Substitutions in a nanobody against a MoaD/ThiS family protein

Target, a MoaD/ThiS family protein from Bacillota (possibly one domain of it): MISIELALFATLRIYNPNGESSEPFKMQVPEGSTVAYLLETLKIPPGESKQVFINSCRQELDYVLQEGERVAVFPPIAGG

Starting nanobody, numbered sequentially along the chain: QVQLVESGGGSVQAGGSLRLSCAASGVTGRIYQMGWFRQAPGKQREFVAAIRWADGITYYADSVKGRFTITRDNAKNTMYLQMDSLKPEDTAVYYCNAGIFDLEGILILYWGQGTQVTVSS

All structures and binding effects here were computed rather than measured, and may be mistaken.

1. With Phe101→Leu in the nanobody's CDR3, predicted binding went down. The phenylalanine had rested against target Pro17 and Asn18, whereas leucine reached only Pro17. Binder Ala50 gained a contact with target Lys43, and the backbone of binder Gly105 hydrogen-bonded to target Asn18, but these apparently did not make up for the broad aromatic ring. The starting design remained the incumbent, the best design so far.

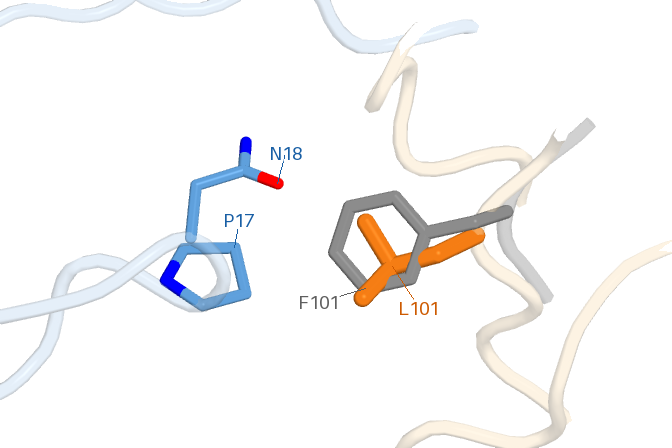
Phe101→Leu beside target Pro17 and Asn18, with the old side chain in gray, the new one in orange and target residues in blue. These views use one predicted model apiece and draw its polar contacts as dashes; the description keeps to bonds found in a majority of the models.

2. Tyr32→Leu was tried in CDR1. The verdict was a large predicted loss. The tyrosine had lain against target Pro17, and the variant could not be placed reliably on the target, leaving no new contacts to compare. This target loop may have needed the reach and flat face of a ring.

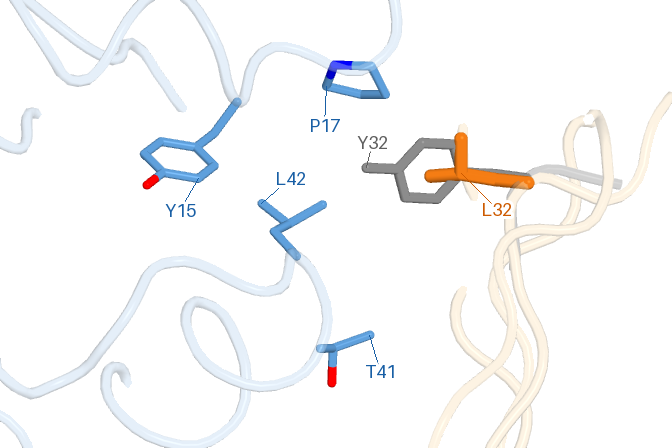
Tyr32→Leu with target Tyr15, Pro17, Thr41 and Leu42.

3. This round examined Gln33→Pro + Ile108→Val. Modelled binding was greatly diminished. Binder Gln33 had hydrogen-bonded to the backbone of target Thr41 and touched target Lys43, while binder Ile108 had met target Gln28. No dependable model of the new complex emerged. Proline cannot donate a hydrogen bond and restricts the backbone, which made it a plausible cause, though this round did not separate the substitutions.

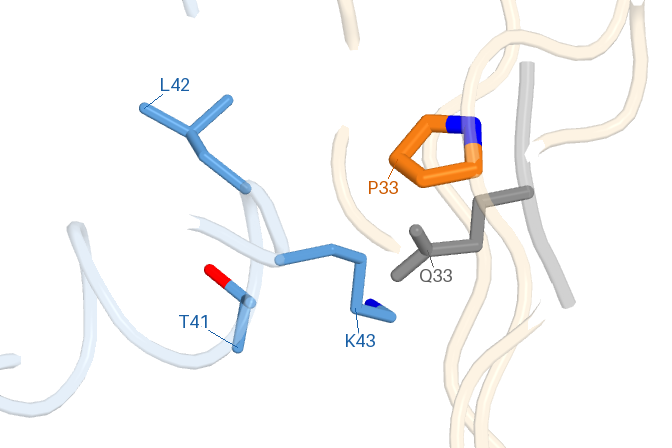
Gln33→Pro with target Thr41, Leu42 and Lys43.

4. The Ile57→Val + Ile106→Thr variant roughly matched the incumbent in predicted binding. Position 57, in CDR2, made no consistent target contact with either side chain. In CDR3, Thr106 kept the isoleucine's contacts with target Lys26 and Met27 and added neighbouring Gln28. The wider contact came with no evident benefit, and the pair was not carried forward.

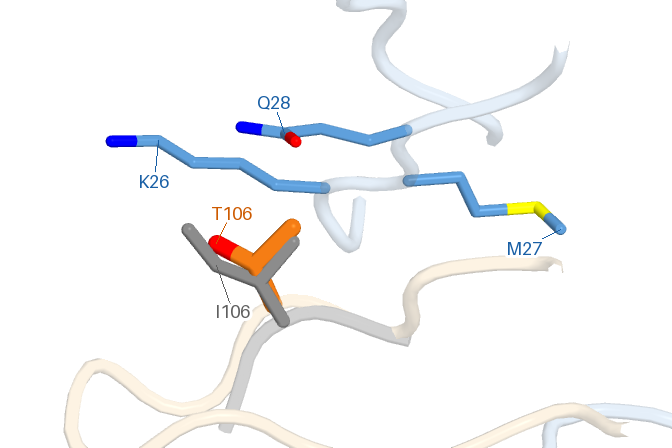
Ile106→Thr with target Lys26, Met27 and Gln28.

5. With Ala54→Ser, computed binding stayed put. Neither alanine nor serine at this CDR2 position engaged the target steadily, so the added hydroxyl presumably had no partner across the interface. The incumbent was unchanged.

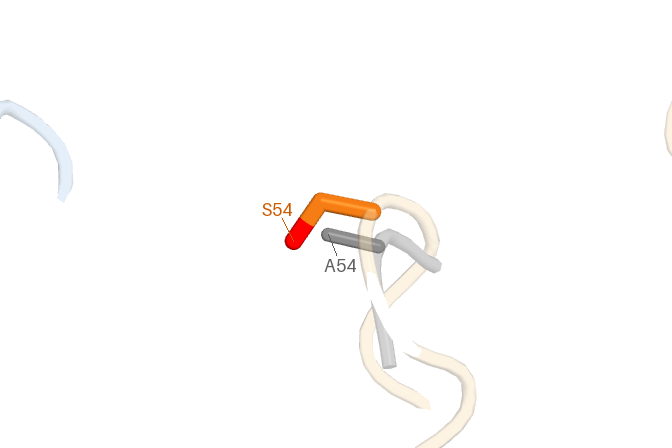
Ala54→Ser, with no target residue near enough to be drawn.

6. Gly99→Glu + Ile106→Thr, both in CDR3, came next. The predicted verdict was neutral. Glu99 touched target Thr41, where glycine had made no steady contact, and Thr106 met target Lys26 and Met27 as isoleucine had. Binder Phe37 shifted from target Glu40 to Tyr37, and binder Leu109 traded target Met27 and Thr41 for Pro30. These gains and losses may have cancelled, and neither substitution was kept.

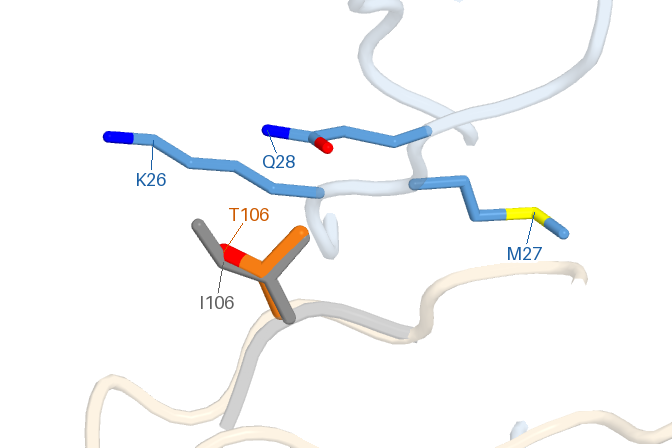
Ile106→Thr beside target Lys26, Met27 and Gln28.

7. This round examined Asp55→Ser + Ile106→Thr. Predicted binding was greatly enhanced, and the variant became the incumbent. Thr106 added target Gln28 to that position's contacts with Lys26 and Met27, and binder Tyr32 gained target Leu42. Position 55, in CDR2, had no steady target contact before or after. Because Thr106 had appeared in two neutral pairs, removing the aspartate's negative charge may have mattered, alone or together with the threonine. Ser55 was never tested alone, however, and the contacts did not explain the size of the gain.

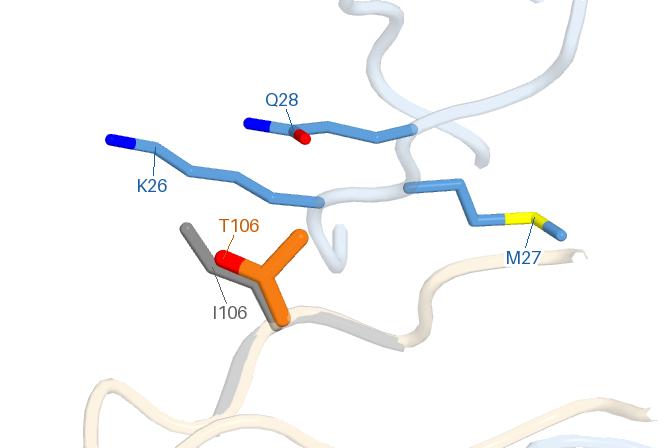
Ile106→Thr alongside the target's Lys26, Met27 and Gln28.

8. The Phe101→Tyr variant outperformed the incumbent in modelled binding. Where phenylalanine had simply leaned on target Pro17 and Asn18, tyrosine hydrogen-bonded to the backbone of Pro17 and to Asn18. It probably helped by keeping the ring while offering a hydroxyl to the polar groups of this loop. The new incumbent carried Ser55, Tyr101 and Thr106.

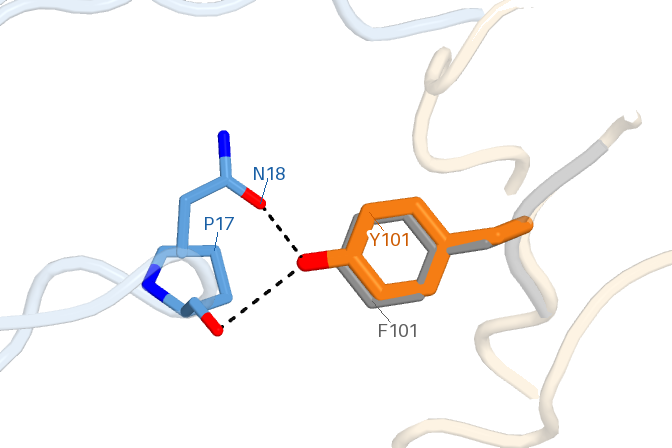
Phe101→Tyr with target Pro17 and Asn18.

9. With Tyr59→Leu + Tyr101→Leu, predicted binding fell sharply. In CDR2, Leu59 still touched target Lys43, but Leu101 replaced the tyrosine's hydrogen bonds with simple packing against target Pro17. The contacts that binder Ala50 and Gly105 had made in round 1 reappeared, while binder Tyr32, Phe47 and Thr106 lost target Leu42, Lys43 and Gln28, respectively. The contacts pointed toward position 101, although the pair could not establish each substitution's share.

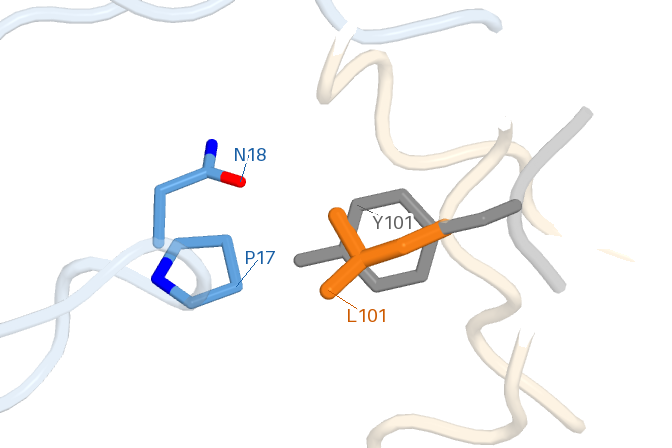
Tyr101→Leu with target Pro17 and Asn18.

10. Arg30→Tyr was tried in CDR1. The verdict was a predicted loss. The arginine had hydrogen-bonded to the backbone of target Pro17 in the starting design, but only grazed Pro17 and Asn18 in the incumbent. Tyrosine found no steady contact, and nearby binder Tyr32 lost target Leu42. With so little direct contact at stake, the cost may have come from a change in how CDR1 sat.

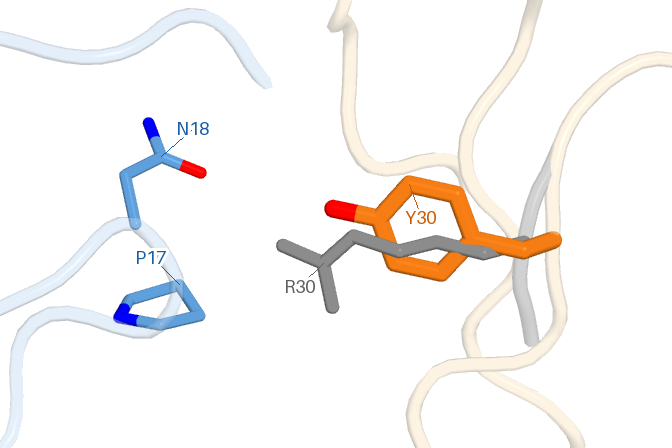
Arg30→Tyr with target Pro17 and Asn18.

11. This round examined Leu109→Val in CDR3. Computed binding was greatly diminished. Leucine had bridged Met27 and Val29 on the target's strand and Tyr37 and Thr41 on its helix. Valine preserved the backbone hydrogen bond with target Gln28 and touched Val29, Pro30 and Thr41, but no longer reached Met27 or Tyr37. Binder Asn97 also lost its hydrogen bond to target Tyr37, and binder Tyr32 lost target Leu42. Valine was probably too short to fill the space between strand and helix.

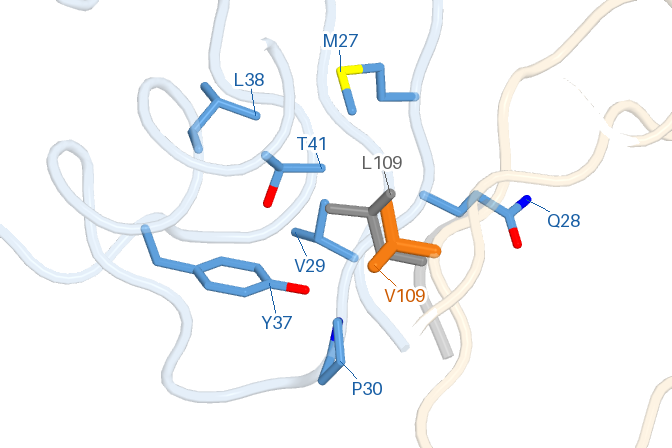
Leu109→Val with target Met27, Gln28, Val29, Pro30, Tyr37, Leu38 and Thr41.

12. The Leu107→Met variant fell far short of the incumbent in predicted binding. Methionine maintained this CDR3 position's backbone hydrogen bonds with target Lys26 and Gln28 and its contact with Pro17, but gave up target Met27. Binder Arg52 lost its hydrogen bond to the backbone of target Leu42, and binder Tyr32 and Thr106 parted from target Leu42 and Gln28, respectively. Both side chains are hydrophobic, so leucine's branched shape seemed to matter.

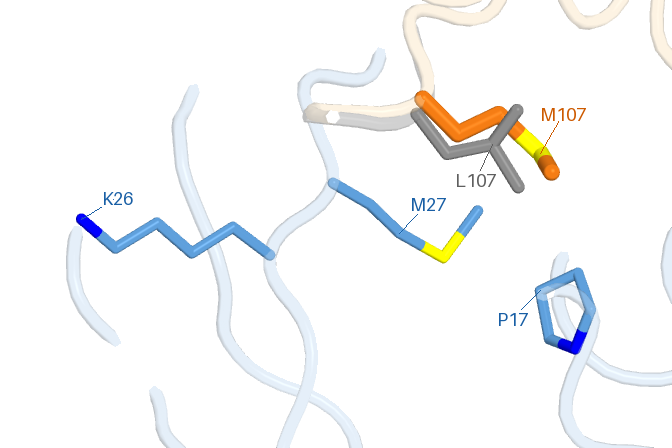
Leu107→Met with target Pro17, Lys26 and Met27.

13. With Tyr101→Phe + Thr106→Val, modelled binding went down. Each substitution removed a hydroxyl while roughly preserving shape. Phe101 lay against target Pro17 and Asn18 without the hydrogen bonds, and Val106 kept target Lys26 and Met27 but lost Gln28. The result agreed with the preference for tyrosine in round 8, while leaving valine's own effect unresolved.

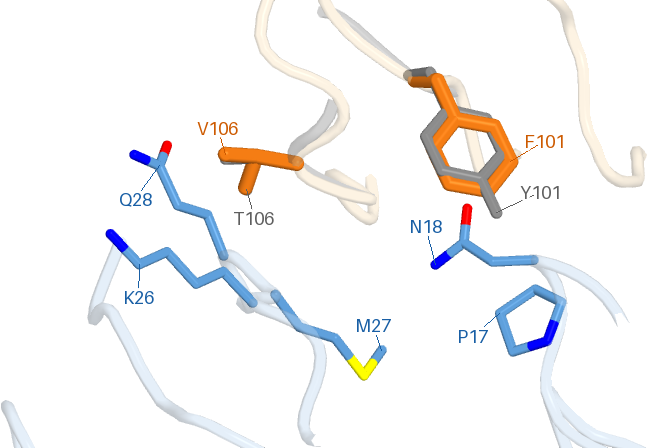
Tyr101→Phe + Thr106→Val with target Pro17, Asn18, Lys26, Met27 and Gln28.

14. Ile108→Val was tried alone. The predicted verdict was neutral, and the incumbent kept isoleucine. Both side chains rested against target Gln28, so the extra methyl group appeared dispensable. This strengthened the suspicion that Gln33→Pro had caused the loss in round 3, although the incumbent had changed since then.

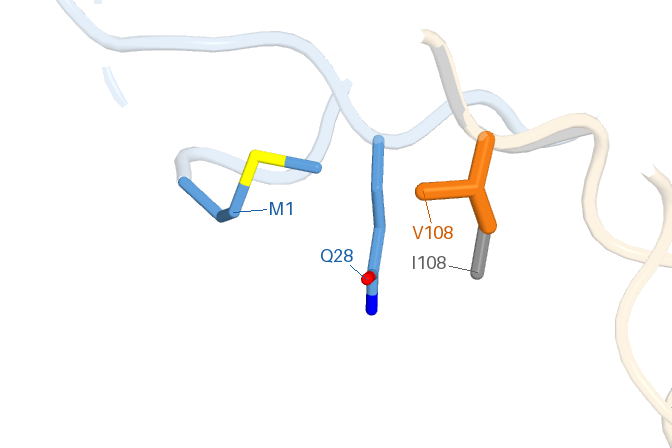
Ile108→Val with target Met1 and Gln28.

15. This round examined Gln33→Tyr in CDR1. Predicted binding was severely diminished. Glutamine had hydrogen-bonded to the backbone of target Thr41, near the end of the helix, and the tyrosine variant yielded no trustworthy bound arrangement. Together with round 3, this suggested that the site suited a slender, flexible hydrogen-bond donor, which neither proline nor a bulky ring could replace.

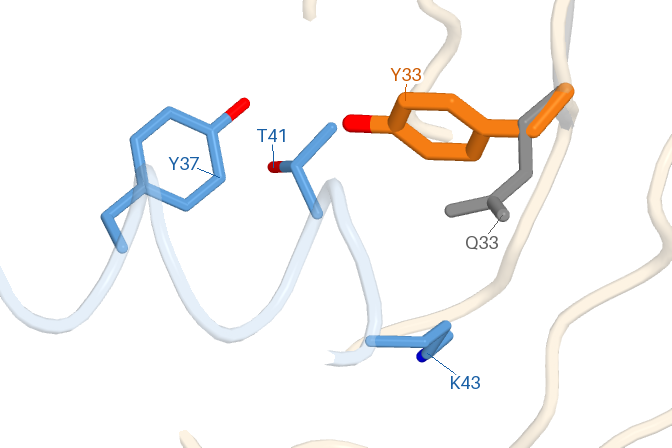
Gln33→Tyr, overlaid on the earlier design's pose, with target Tyr37, Thr41 and Lys43.

16. The Tyr101→Leu variant greatly underperformed the incumbent in computed binding. Leucine touched target Pro17 but could not make the tyrosine's hydrogen bonds. The backbone of binder Gly105 again bonded to target Asn18, while binder Tyr32, Phe47 and Asn97 lost their links to target Leu42, Glu40 and Tyr37, respectively. This substitution alone thus sufficed for a large loss like that of round 9, probably because it removed both ring and hydroxyl.

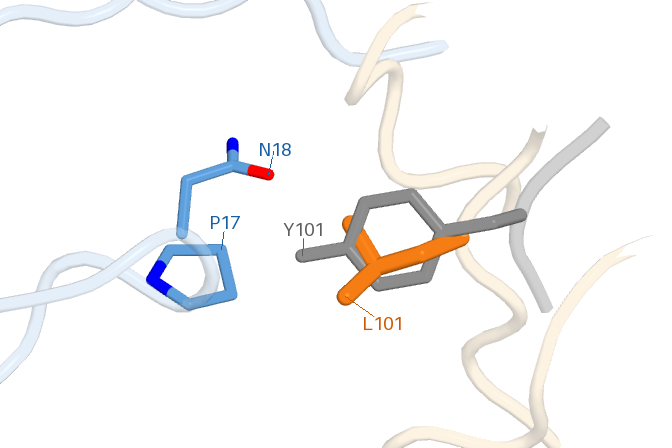
Tyr101→Leu beside target Pro17 and Asn18.

17. With Glu104→Ser, predicted binding stayed about the same. Although it lay in CDR3, this position had no lasting target contact with either side chain, and its charge appeared to matter little. The substitution was not kept.

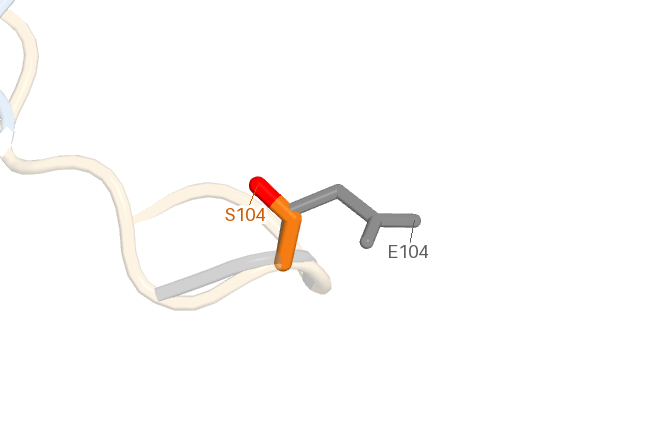
Glu104→Ser, with no target residue close enough to be shown.

The best design overall was the incumbent from round 8, carrying Asp55→Ser + Phe101→Tyr + Ile106→Thr. It was predicted to bind far better than the starting nanobody, with a confidently modelled interface.

Final nanobody: QVQLVESGGGSVQAGGSLRLSCAASGVTGRIYQMGWFRQAPGKQREFVAAIRWASGITYYADSVKGRFTITRDNAKNTMYLQMDSLKPEDTAVYYCNAGIYDLEGTLILYWGQGTQVTVSS

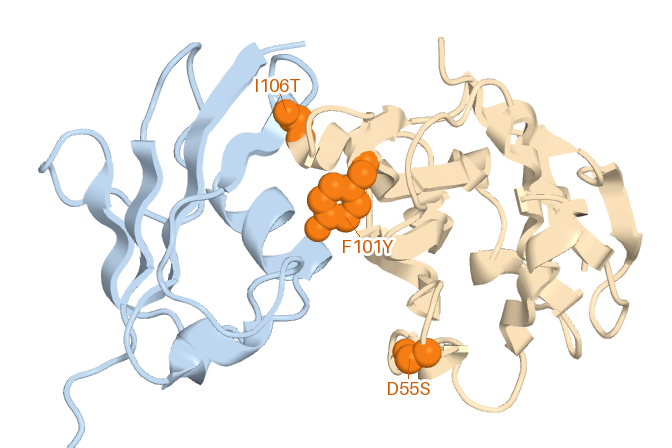
The whole final complex, with the target in pale blue, the nanobody in pale orange and the side chains of Ser55, Tyr101 and Thr106 as orange spheres.

Against this target, the predictions favored a CDR3 that paired its backbone with the target's strand at Lys26 and Gln28, using leucines at binder positions 107 and 109. Leu107 spanned target Pro17 and Met27, and Leu109 reached from the strand to the helix. At the target's Pro17 and Asn18 loop, they favored aromatic side chains: binder Tyr32, and at position 101 tyrosine over phenylalanine over leucine.

Around the target's helix, the preferred model had binder Gln33, Arg52 and Asn97 supplying hydrogen bonds and binder Phe37, Phe47, Tyr59 and Trp111 supplying aromatic packing, though only Gln33 among these was tested alone. The predictions also favored keeping binder Arg30 and adopting Ser55 together with Thr106, and they tolerated serine at 54 or 104 and valine at 108. They argued against leucine at 32 or 101, tyrosine at 30 or 33, probably proline at 33, and even such mild-looking replacements as methionine at 107 or valine at 109.